# Side chains at the interface of a minibinder and an antidote protein

The target is an addiction module antidote protein, the antitoxin partner in a bacterial toxin–antitoxin system. The site is a mostly helical surface, with some loop residues, that mixes aromatic and acidic side chains.

Target sequence: MSGETYTPWDSAEFLDDDEARIEYLKAALAENDPEFFAKAVGNVARAMGMTTVARGAQLGRPSLYKSLSGERDPRLGTVMRVLDALGVRLTVAPGSV

Starting minibinder, 85 residues: SRLWRNPKGRKLLIAKKANFKKAVALLVTLDILFAQSKKAGGIDKREIEKRIPALIKEIKETFAIIAKLKAQIKALKKELGIPDN

Binder helix 1 runs across target W9, F14, Y24 and F36, while helix 2 meets target W9, F14 and D17. Every structure here is computed, and every verdict on binding comes from a prediction about the interface rather than a measurement. Each design makes one substitution in the reference, meaning the best design so far.

## The aromatic surface

Q: Binder L30, in helix 1, rests against target W9. What does L30W do?

A: Predicted binding is weaker. The tryptophan touches target P8 as well as W9, but binder F34 loses target W9 and binder F20 loses target D17. The larger ring may gain its contact by displacing other parts of the helix.

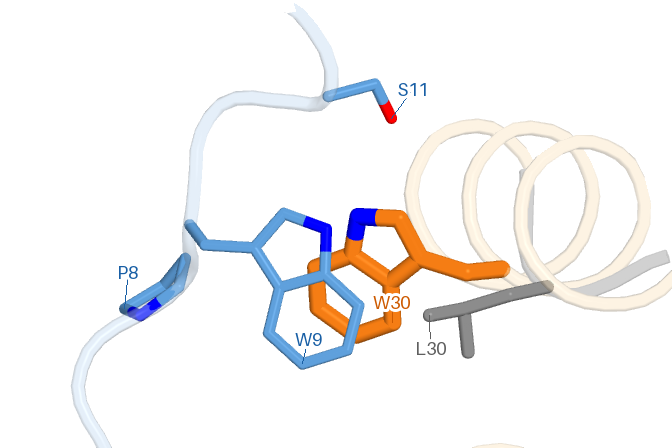
Binder L30W near target P8, W9 and S11, with the old side chain gray, the new one orange and target residues blue. Here and below, any dashes link polar atoms that lie close in one sampled model; the description keeps to bonds found in a majority of the models.

Q: Binder V28, in helix 1, sits against target Y24, A27 and F36. How does V28S fare?

A: The substitution is expected to hurt. The model cannot place this design reliably, so its contacts are unknown. A small hydroxyl side chain is probably a poor match for these largely nonpolar neighbours.

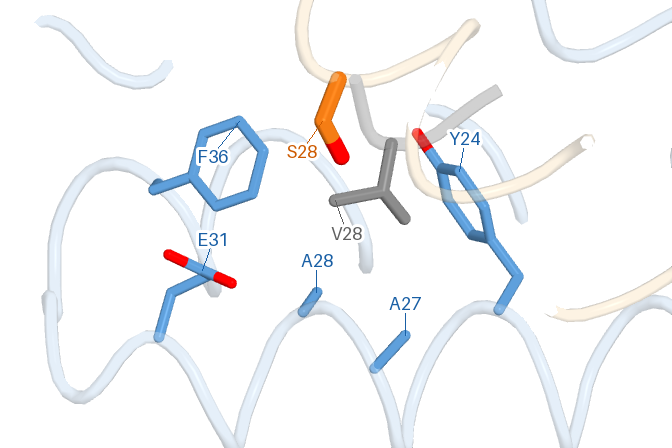
Binder V28S with target Y24, A27, A28, E31 and F36.

Q: Binder I59, in helix 2, touches target W9 and F14. What follows from I59L?

A: Predicted affinity increases, and I59L enters the reference. Leucine keeps both partners, while binder V28 gains contact with target E31 and binder D31 gains a hydrogen bond to target W9. Moving the side chain's branch point may let helix 1 settle more closely.

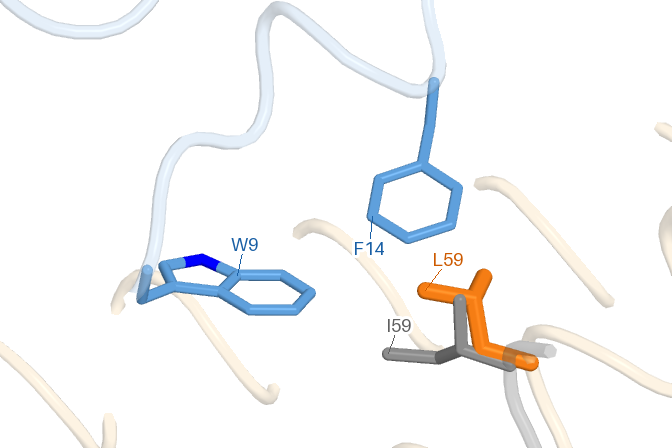
Binder I59L beside target W9 and F14.

## The edges of the site

Q: In the reference, binder I32 of helix 1 leans on target F36. What is the effect of I32W?

A: This is a large predicted loss. Tryptophan reaches target E31, D33 and F36, and binder K38 gains a salt bridge to target E71. However, binder K17 loses its bridge to target E23, and binder V28 loses target E31. The bulky ring probably shifts the helix out of its preferred position.

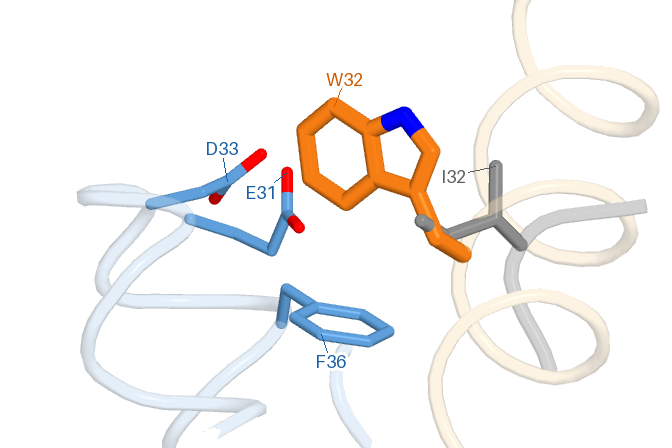
Binder I32W with target E31, D33 and F36.

Q: Binder K70, in helix 2, forms a salt bridge with target D17. How does K70R compare?

A: The modelled interaction gets much weaker. Arginine bridges to both target D17 and E19, while binder K17 loses its bridge to target E23. Since the charge is preserved and one bridge replaces another, the contacts do not explain so large an effect.

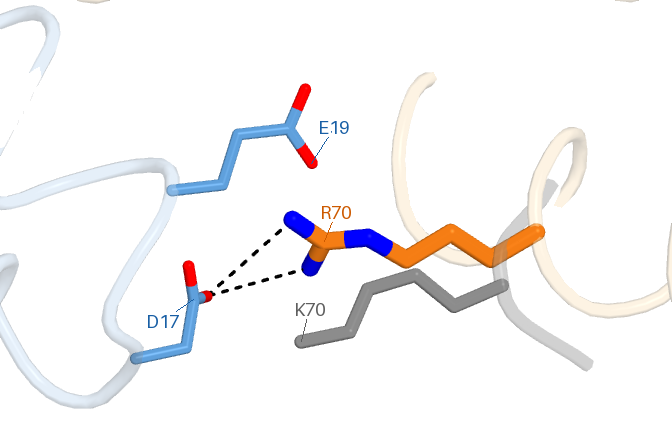
Binder K70R near target D17 and E19.

Q: Binder L30 lies on the ring of target W9. What happens with L30R?

A: Predicted affinity decreases sharply, and no dependable bound arrangement emerges. Target W9 may need a compact, nonpolar neighbour here, which neither a long, charged arginine nor the earlier tryptophan supplies.

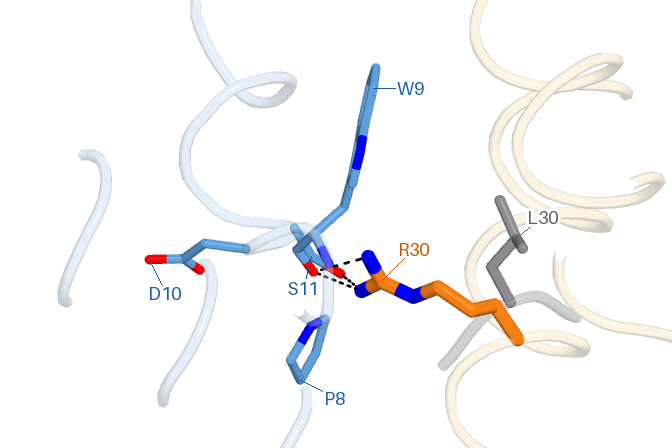
Binder L30R with target P8, W9, D10 and S11.

Q: Binder K17, in helix 1, forms a salt bridge with target E23 but also lies near the positive charge of target K26. What does K17L do?

A: It is expected to hurt greatly. Leucine finds no consistent partner on the target, and binder L59 loses target W9. Any relief from repulsion seems to be outweighed by removing a positive charge beside an acidic stretch of the target.

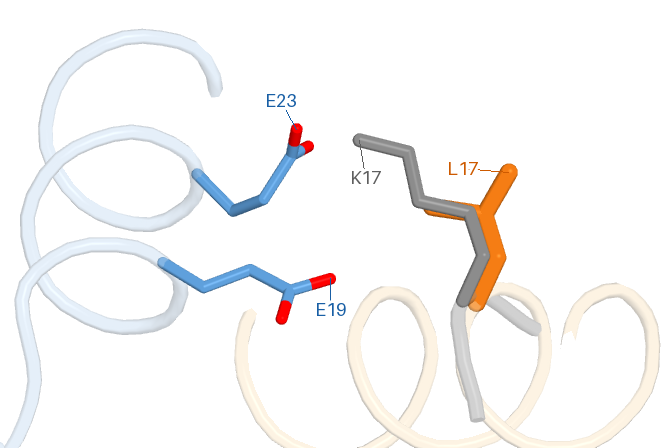
Binder K17L near target E19 and E23.

## Along the face of helix 1

Q: Binder V24 sits against target E23 and Y24. How does V24R fare?

A: Predicted binding is much weaker. Arginine forms a salt bridge with target E23 and touches target A27, but leaves target Y24. Binder V28 gains target A28, while binder I56 loses target W9. A long side chain probably cannot fit here without moving the binder, even with an opposite charge nearby.

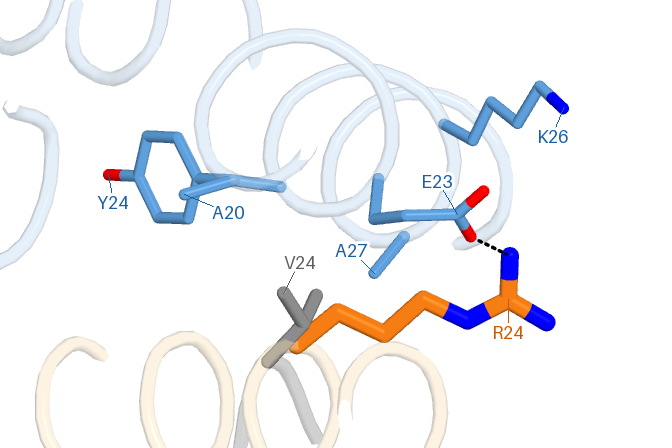
Binder V24R among target A20, E23, Y24, K26 and A27.

Q: Binder L30 has target W9 as its partner. What is the effect of L30M?

A: The result is a predicted loss. Methionine still touches target W9, but the bridge from binder K17 to target E23 disappears. Together with tryptophan and arginine, this suggests that leucine's compact, branched shape matters as well as its nonpolar character.

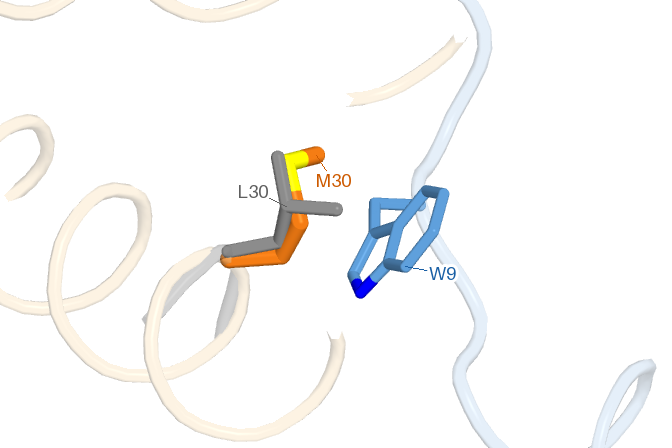
Binder L30M beside target W9.

Q: Binder K21 only grazes target E23. What follows from K21Q?

A: The modelled interaction gets stronger, so the reference now carries K21Q alongside I59L. Glutamine is just as lightly in touch with target E23, and the contacts offer no explanation for the difference.

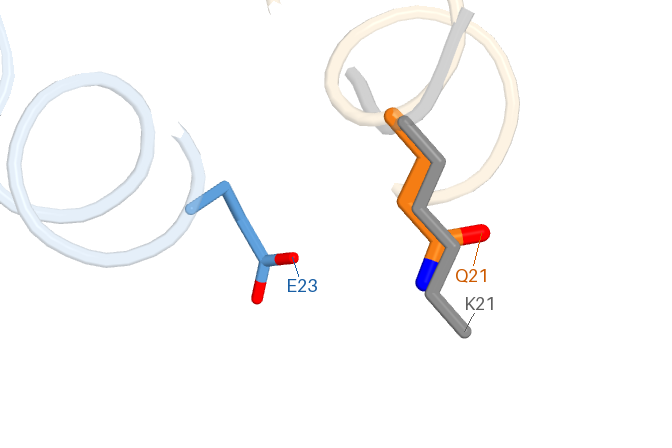
Binder K21Q beside target E23.

Q: Binder V24 presents a nonpolar side chain to target E23 and Y24. How does V24N compare?

A: Predicted affinity decreases steeply. Asparagine keeps both neighbours and adds a hydrogen bond to the backbone of target Y24. That bond probably fails to repay the cost of taking an amide out of water and fitting it into a tight space.

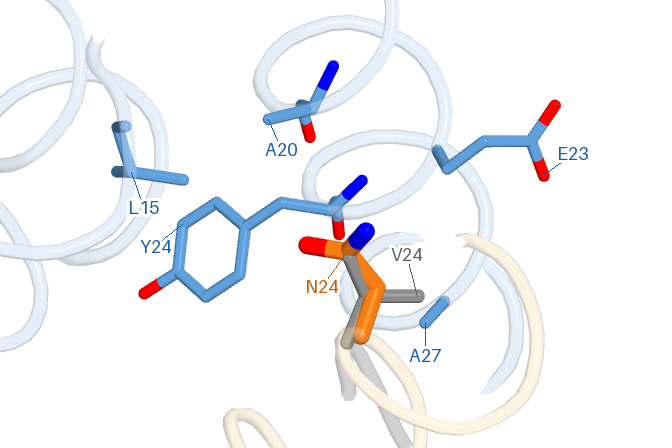
Binder V24N among target L15, A20, E23, Y24 and A27.

## Around target Y24 and F36

Q: Binder I32 now contacts both target E31 and F36. What does I32Y do?

A: It brings a large predicted loss. Tyrosine loses target E31 and only brushes target F36, and binder K17 is no longer close to the like charge of target K26. As with tryptophan, the side chain may be too large to sit where isoleucine does.

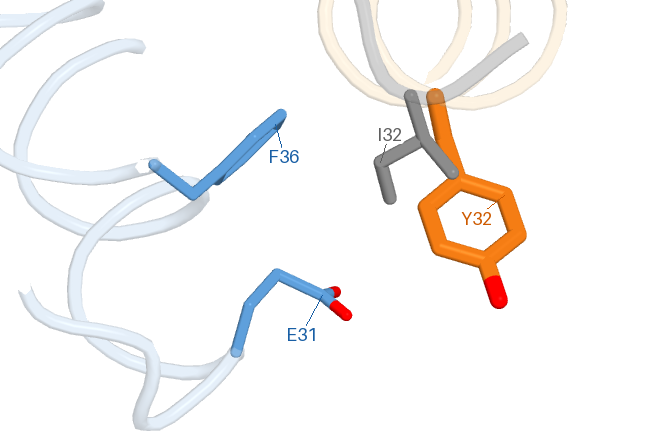
Binder I32Y with target E31 and F36.

Q: Binder L27, in helix 1, is surrounded by target W9, S11, F14 and Y24. What happens with L27F?

A: The modelled interaction gets far weaker. The binder's placement is too uncertain for contacts to be read. Although aromatic rings often pair well, a rigid phenyl group probably overfills this pocket.

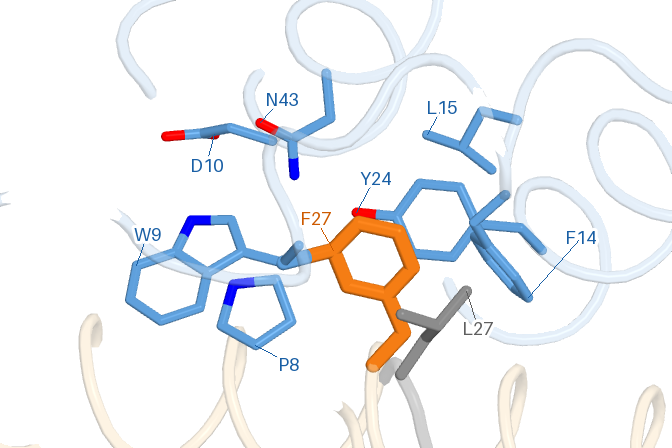
Binder L27F amid target residues including W9, F14, L15 and Y24.

Q: Binder V24 remains in contact with target E23 and Y24. What is the effect of V24A?

A: Predicted binding is much stronger, and V24A joins I59L and K21Q in the reference. Alanine keeps both neighbours, binder Q21 now rests on target E23, and binder F63 reaches target A20. A small, nonpolar side chain probably lets the proteins draw closer, which also fits the arginine and asparagine results. Binder K17 loses its bridge to target E23, so that bridge appears dispensable in this design.

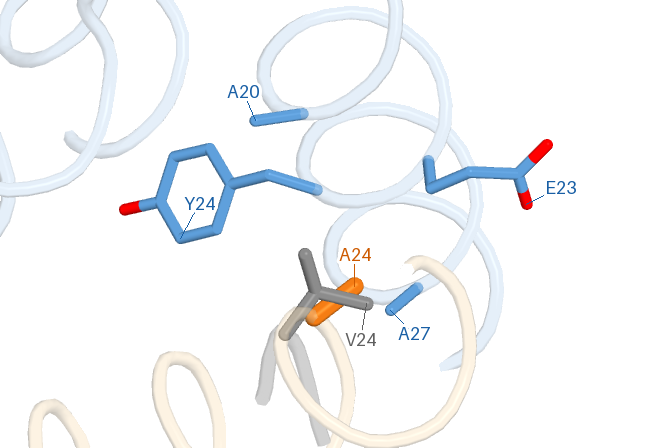
Binder V24A among target A20, E23, Y24 and A27.

Q: Binder L27 still occupies the pocket lined by target W9, S11, F14 and Y24. How does L27M fare?

A: Predicted affinity is about the same, and the reference keeps leucine. Methionine retains target W9 and Y24, trading target S11 and F14 for L15. Elsewhere, binder F34, L59 and K60 gain contacts with target P8, W9 and F14, respectively. A flexible chain may adapt to the pocket in a way phenylalanine cannot.

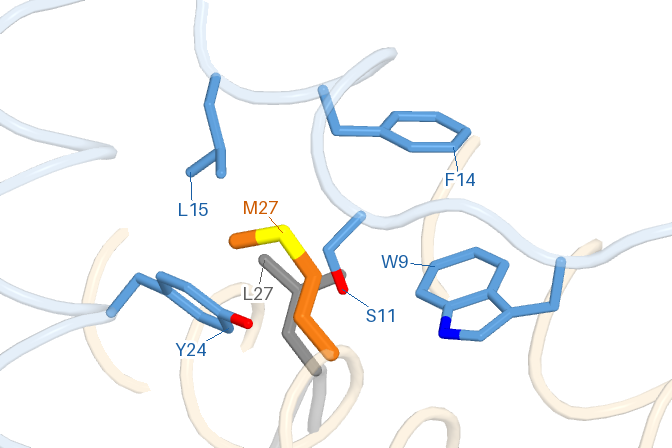
Binder L27M with target W9, S11, F14, L15 and Y24.

Q: Binder I32 lies against target E31 and F36. What follows from I32H?

A: Predicted binding is essentially unchanged, so isoleucine stays. Histidine keeps both contacts and adds a hydrogen bond to target E31. Its smaller ring may fit where tyrosine and tryptophan do not, although those designs lack V24A, so the comparison is imperfect.

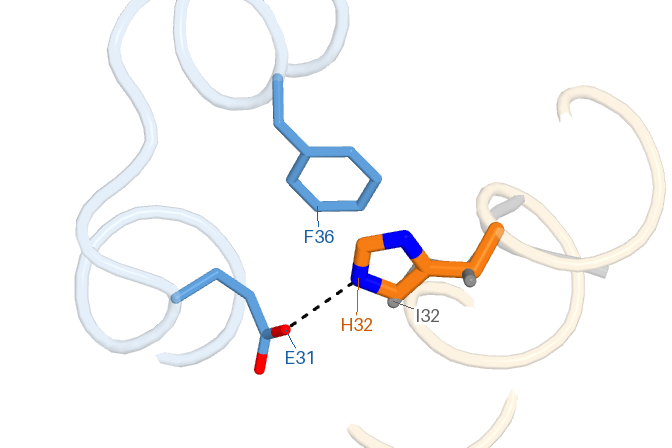
Binder I32H with target E31 and F36.

## The whole interface

The best design carries K21Q, V24A and I59L. Its predicted binding is much stronger than that of the starting design, and its interface is modelled with confidence.

Its sequence: SRLWRNPKGRKLLIAKKANFQKAAALLVTLDILFAQSKKAGGIDKREIEKRIPALIKELKETFAIIAKLKAQIKALKKELGIPDN

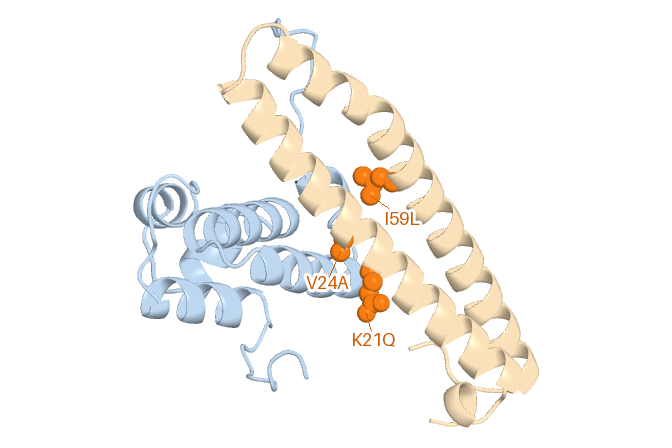
The whole complex, with the target pale blue, the binder pale orange and the K21Q, V24A and I59L side chains as orange spheres.

The predictions favor closely fitting, nonpolar side chains over the target's aromatic surface. Binder position 24 does best with alanine against target E23 and Y24, and position 27 takes leucine or methionine between target W9 and Y24. They also favor valine over serine at binder position 28, leucine at 30 and 59, and isoleucine or histidine at 32.

Among the binder's polar residues, the predictions favor lysine at 17, glutamine at 21, and lysine at 70 opposite target D17. Binder D31 hydrogen-bonds to target W9, S11 and Y24, binder K16 pairs with target E19, and binder F20, F34, I56 and F63 add nonpolar contact, although no substitution tests these positions.

The predictions argue against large aromatic rings at binder positions 27, 30 and 32, arginine at 24, 30 and 70, and asparagine at 24. An added salt bridge or hydrogen bond does not by itself bring a predicted gain, so the fit of the whole helix appears to matter more than any one new contact.